The target was an ArnR1-like winged helix-turn-helix domain-containing protein from Archaeoglobales.

Target sequence: MPKKEKKSVLDYLDSYALQIMKPLKNGETTYSDLMIKSKLVRSNFNKRLGELLKLKLVRVAYSESKRRPFYSLTPAGKRILELLEEIERVYSEQVGELVNKQ

Starting nanobody, numbered sequentially along the chain: QVQLVESGGGLVQAGGSLRLSCAASGRTSSINAMGWFRQAPGKEREIVGAILLVVGLTYYADSVRGRVTISRDYAQNTVYLQMNSLKPEDTAVYYCAASPDLPGGGDEFLGGVDYWGQGTQVTVSS

Computed backbone of the complex, before any changes:
Amino acid sequence: MPKKEKKSVLDYLDSYALQIMKPLKNGETTYSDLMIKSKLVRSNFNKRLGELLKLKLVRVAYSESKRRPFYSLTPAGKRILELLEEIERVYSEQVGELVNKQ
Amino acid sequence: QVQLVESGGGLVQAGGSLRLSCAASGRTSSINAMGWFRQAPGKEREIVGAILLVVGLTYYADSVRGRVTISRDYAQNTVYLQMNSLKPEDTAVYYCAASPDLPGGGDEFLGGVDYWGQGTQVTVSS
Repeated sequence: MPKKEKKSVLDYLDSYALQIMKPLKNGETTYSDLMIKSKLVRSNFNKRLGELLKLKLVRVAYSESKRRPFYSLTPAGKRILELLEEIERVYSEQVGELVNKQ
Repeated sequence: QVQLVESGGGLVQAGGSLRLSCAASGRTSSINAMGWFRQAPGKEREIVGAILLVVGLTYYADSVRGRVTISRDYAQNTVYLQMNSLKPEDTAVYYCAASPDLPGGGDEFLGGVDYWGQGTQVTVSS
């Protein structure tokens, strides 16, 4: 049996990942609030959130005071989100500006 | 297309211990959360505890906190509920539950359960 191909973290860092990670910039949130803020349908949300947890870009911890799990960015997740947002900014400034000047 | 089979229920004296098992089979790779619920006669079904399989996070209802532990045997797709210091109030049918979703805790998990086991009776005598 051939071994499973090793995937790059980049295979998982698309617009759906950004839609989940951006709401977490300002702190932890619940599952329900994160899904709402992500604007993803449940199936896409669950799949991508699970992948972000496996990649350790998002973490989950149980809040004893609120009796439910809370989600947040890890240090790596925060750094990667910053880089992804910079990629979007550069594209908008360099390519979007060129298209607009036509 | 997931089957859940509970085992380990029975009669035990107050103060005793019991370990429940839940073996999952079928398309188990799509399951992201598993948990244990219980229902006493005339009462609503309530969560006992859950595990988020992706990260191994466990959490428990207040009524059992400190007395139960959920663990898993990843190689055999089996989740366990270890119950200690059992009380007559713990008498109930215990259900294994599984969901492909990553729901929140407690009642949010209940609303997202796709698969239930048949249940196993736990009776704690005084």

All structures and the effects of all sequence changes were predicted by computation, not measured.

The first mutant carried S99T and D101G in the binder's CDR3, and its predicted binding improved on the starting design. Position 99 made no steady target contact before or after. D101 had rested against target R42 and N46, hydrogen-bonding to the latter, whereas glycine only grazed N46. The pose shifted: binder L102 reached target N46 and L53 and binder P103 met target P69, while binder L52 and L57 lost their packing around target V60. Both swaps were kept.

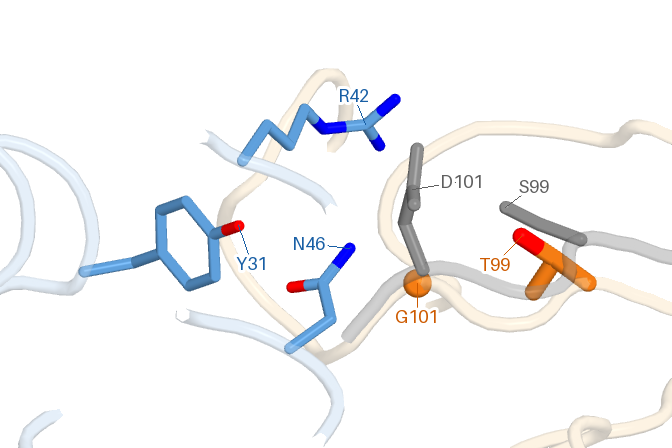
D101G and S99T near target Y31, R42 and N46, with old side chains in gray, new ones in orange and target residues in blue. In every panel, a dashed line is a polar contact in that particular model; a bond that most other predictions lack is treated as absent in the text.

The V54D and L102I mutant, built from the best design so far, was predicted to be a far weaker binder. V54 in CDR2 had lain against target L53, and binder L102 among target Y31, N46, L49 and L53. No reliable pose emerged. Either a charge beside leucine or a reshaped side chain at 102 could have disturbed this largely nonpolar patch.

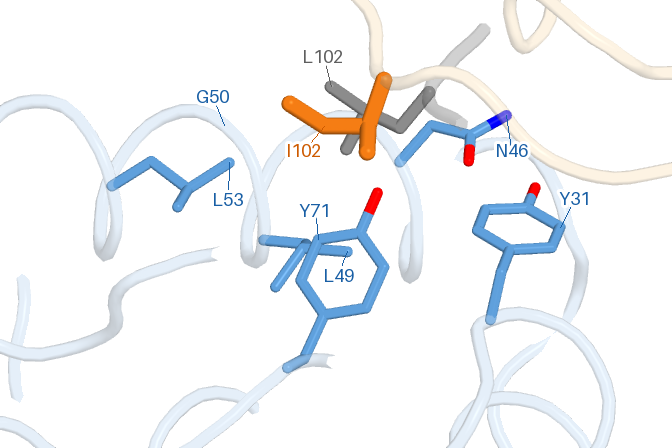
L102I with target Y31, N46, L49, G50, L53 and Y71.

When the binder took on G101D, its modelled engagement with the target was impaired. The restored aspartate formed a salt bridge with target R42 and a hydrogen bond to N46, but the backbone of binder G105 lost its bond to R42. This reversal isolated a benefit of glycine, perhaps because the loop's freedom mattered more than those polar contacts.

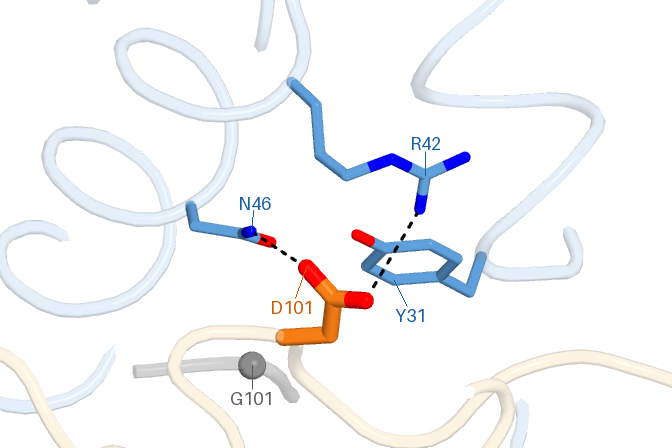
G101D with target Y31, R42 and N46.

The swap P103W was made in CDR3, and predicted binding declined. Tryptophan retained proline's contacts with target Y62 and P69 and its backbone hydrogen bond to Y71. However, binder L102 parted from target N46, and binder G105 from target R42, suggesting that the bulky ring was accommodated at its neighbours' expense.

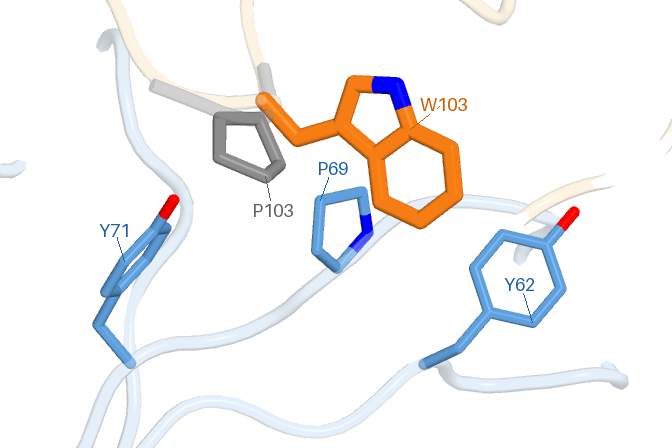
P103W with target Y62, P69 and Y71.

With F109E, computed binding weakened greatly relative to the best design so far. This CDR3 phenylalanine had only brushed target Y62, and the mutant could not be placed with confidence, so the contacts did not explain the loss. The ring may have supported the binder's own loop.

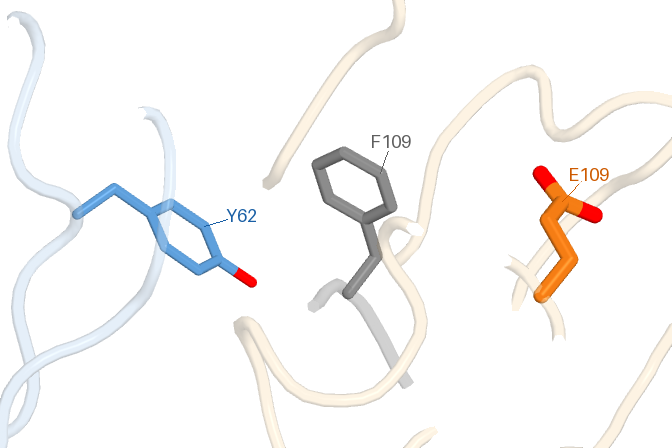
F109E laid onto the earlier design's pose, beside target Y62.

The L52Y mutant was predicted to be much the weaker binder. Leucine at this CDR2 position had sat just within reach of target L53 and V60, and tyrosine left the pose uncertain. A larger, more polar side chain may not have fitted there.

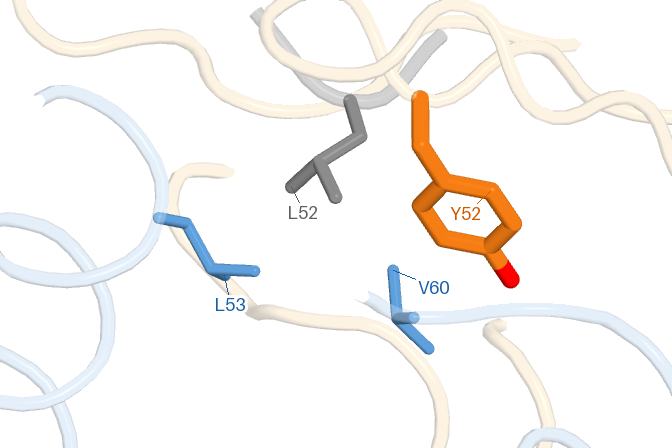
L52Y with target L53 and V60.

When P103T and E108G entered CDR3 together, expected engagement was severely impaired. Binder P103 had contacted target Y62, P69 and Y71, and binder E108 had leaned on target R68 and P69. No dependable pose remained. Losing a proline and gaining a glycine could each have loosened the loop, and their effects were not separated.

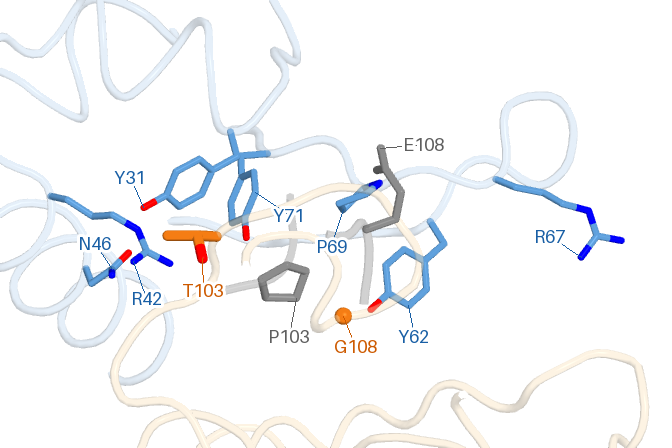
P103T and E108G laid onto the earlier design's pose, with target Y31, R42, N46, Y62, R67, P69 and Y71.

A single swap, E108I, brought a steep decline in predicted binding and left no trustworthy pose. Glutamate had lain alongside target R68 and P69, where its flexibility and negative charge probably suited the arginine better than a branched hydrocarbon did.

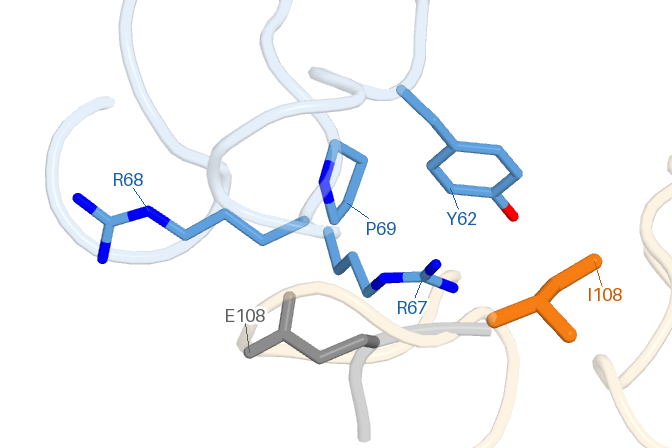
E108I laid onto the earlier design's pose, with target Y62, R67, R68 and P69.

For L52A with G105I, modelled binding weakened sharply. Binder L52 had skimmed target L53 and V60, and the backbone of G105 in CDR3 had bonded to target R42. The mutant's placement was uncertain. Alanine might have left a cavity, or isoleucine might have obstructed a turn that needed glycine.

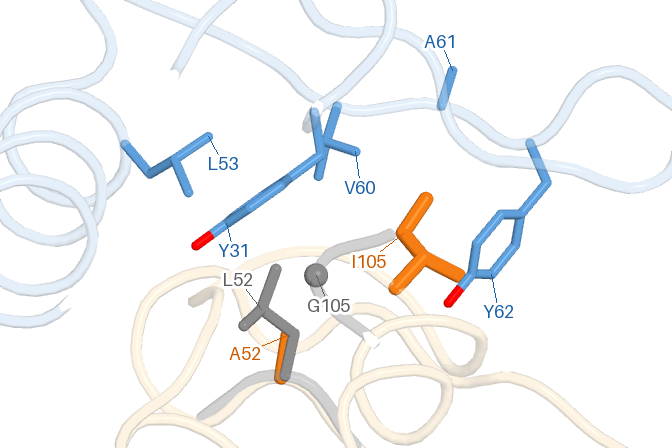
G105I and L52A laid onto the earlier design's pose, with target Y31, L53, V60, A61 and Y62.

The L102F mutant, built on a design that still carried only S99T and D101G, was predicted to be a far stronger binder. Phenylalanine kept leucine's contacts with target Y31, N46, L49 and L53 and added G50. Glycine leaves a hollow on a helix surface, which the broad ring plausibly filled. Binder L52 and L57 also settled back onto target V60, and L57 onto A61. The gain came although binder P103 lost its hold on target P69 and Y71, and binder G105 its bond to R42. This became the best design so far.

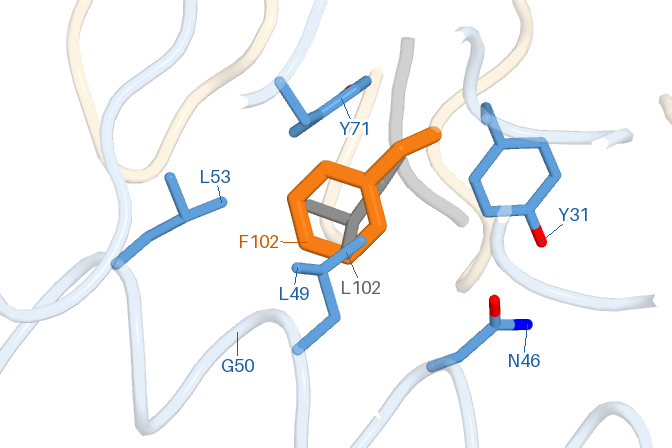
L102F with target Y31, N46, L49, G50, L53 and Y71.

Once the binder took on F102I and G104V, its computed engagement was badly impaired. The swaps removed the ring from its helical pocket and enlarged a CDR3 residue lying close to target R68 and P69, and no credible pose resulted. Isoleucine at 102 had now appeared in two poorly faring mutants, but never alone, so its share of the loss was unknown.

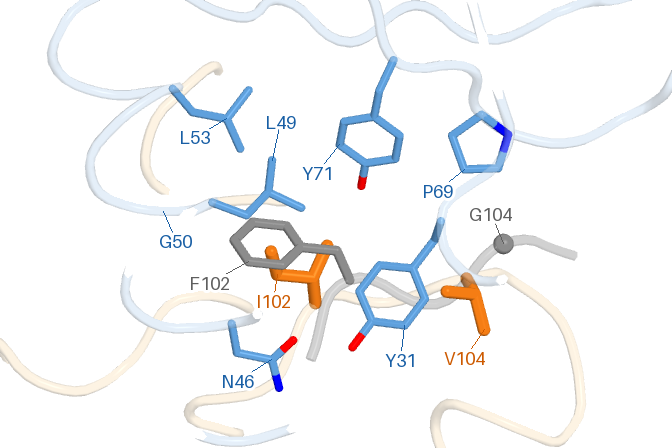
F102I and G104V with target Y31, N46, L49, G50, L53, P69 and Y71.

The swap L52P was made in CDR2, and the predicted outcome was a large decline. Leucine by then rested against target V60, whereas the mutant had no reliable placement. Proline restricts the backbone and lacks an amide hydrogen, so it may have distorted CDR2 as well as removing that contact.

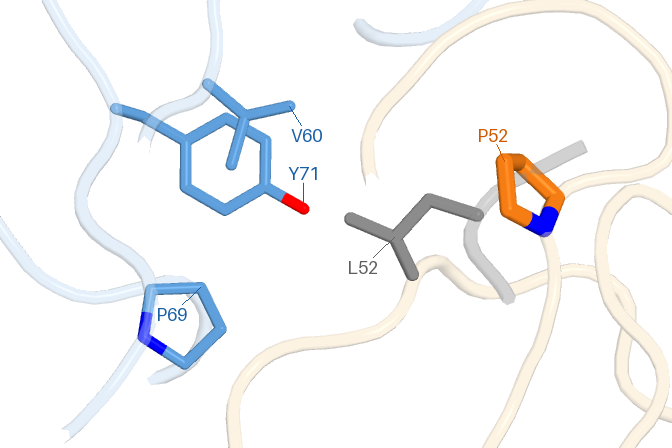
L52P with target V60, P69 and Y71.

With G104S, predicted binding improved relative to the best design so far. Glycine had made only glancing contact with target R68 and P69. Serine nestled against target T30 and P69, hydrogen-bonded to the backbones of Y31 and P69, and bonded through its own backbone to R68. A small hydroxyl group apparently suited these exposed backbone atoms. Elsewhere, binder R65 engaged target Y62 and binder P100 met target R42, although binder V54 left target L53. The serine was carried forward.

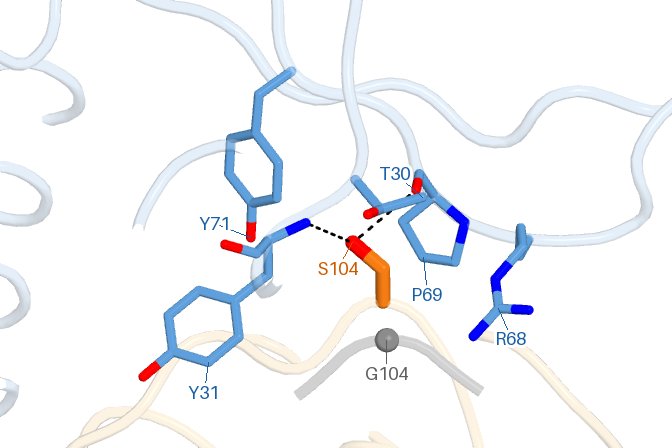
G104S with target T30, Y31, R68, P69 and Y71.

The T99S and P103G mutant was expected to be a much weaker binder. By this stage binder T99 hydrogen-bonded to target R42, while binder P103 only lightly touched target Y31 and P69. The pose became uncertain. Since serine retains a hydroxyl, lost loop rigidity was a plausible cause, but neither swap was tested alone.

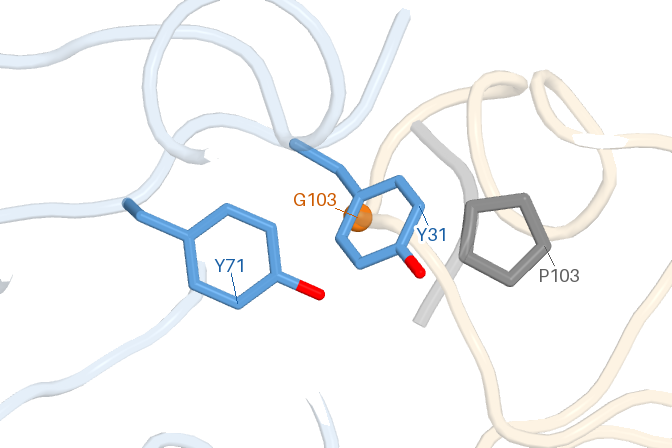
P103G laid onto the earlier design's pose, with target Y31 and Y71.

When the binder took on F102Y, its modelled engagement was roughly preserved. Tyrosine touched the same target residues, Y31, N46, L49, G50 and L53, and kept a backbone hydrogen bond to Y71. The added hydroxyl seemed tolerated but found no new partner, and phenylalanine stayed.

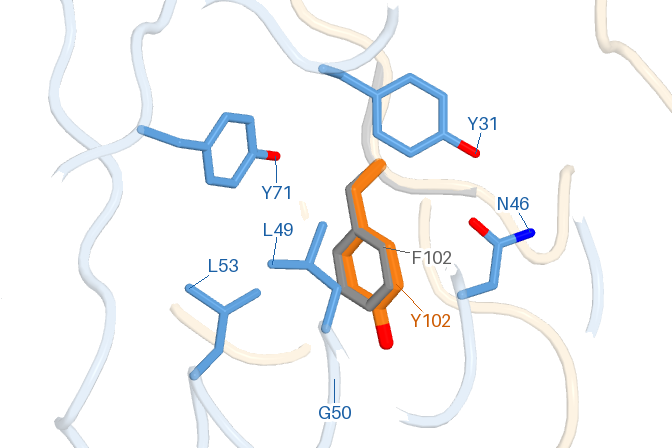
F102Y with target Y31, N46, L49, G50, L53 and Y71.

The swaps L52I and L57F were made in CDR2, and predicted binding improved. Isoleucine gave up leucine's contact with target V60 and merely grazed Y71. F57 kept the contacts with target V60, A61 and P69 and extended to Y62, as might be expected of a flat ring lying across strands. Binder V54 regained target L53, the binder's P100 backbone bonded to target N46, and binder F102 pressed against target Y71. Binder V55 left target V60, and binder R65 lost its hydrogen bond to Y62. Neither swap could be credited separately, and both were kept.

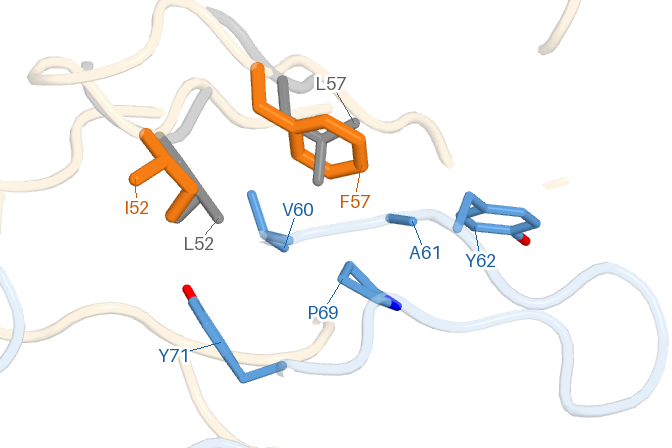
L57F and L52I with target V60, A61, Y62, P69 and Y71.

That mutant was the best design overall. It combined L52I, L57F, S99T, D101G, L102F and G104S, had a confidently modelled interface, and was predicted to bind far better than the starting nanobody.

Final sequence: QVQLVESGGGLVQAGGSLRLSCAASGRTSSINAMGWFRQAPGKEREIVGAIILVVGFTYYADSVRGRVTISRDYAQNTVYLQMNSLKPEDTAVYYCAATPGFPSGGDEFLGGVDYWGQGTQVTVSS

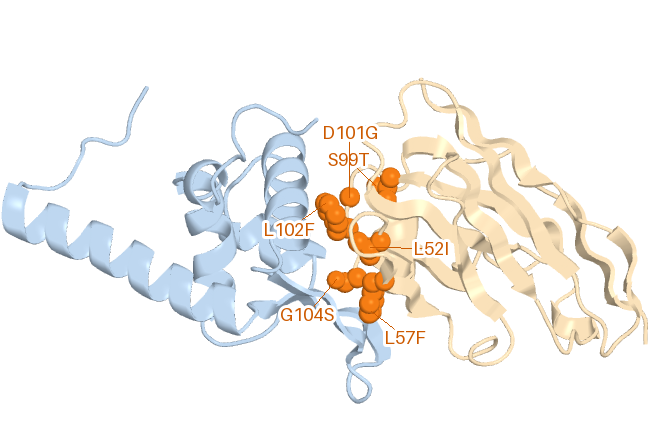
The whole final complex, with the target in pale blue, the binder in pale orange and side chains that differ from the start as orange spheres.

Against this target, the predictions favored a binder that covered two largely nonpolar surfaces. The helical pocket around target Y31, N46, L49, G50 and L53 preferred phenylalanine or tyrosine at binder position 102, with valines at 54 and 55 beside target L53. The strand surface of V60, A61, Y62 and P69 was covered by the binder's aromatic F57 and Y59.

Polar contacts surrounded these patches. The predictions favored a small hydrogen-bonding serine at binder position 104, glycine over aspartate at 101, and glutamate at 108, which finally bonded to target T30, S32 and R68. The best design also paired binder D62, R65, D107 and D114 with target R67, E64, R68 and R42, respectively, and binder T99 hydrogen-bonded to R42.

The predictions disfavored tyrosine or proline at binder position 52, where leucine and isoleucine were accepted, as well as tryptophan at 103, isoleucine at 108 and glutamate at 109. Aspartate at 54, isoleucine at 102 and branched residues at 104 or 105 were suspect only from paired swaps. Slight contact with the target, as at 52 and 109, did not mean that a position was free to change.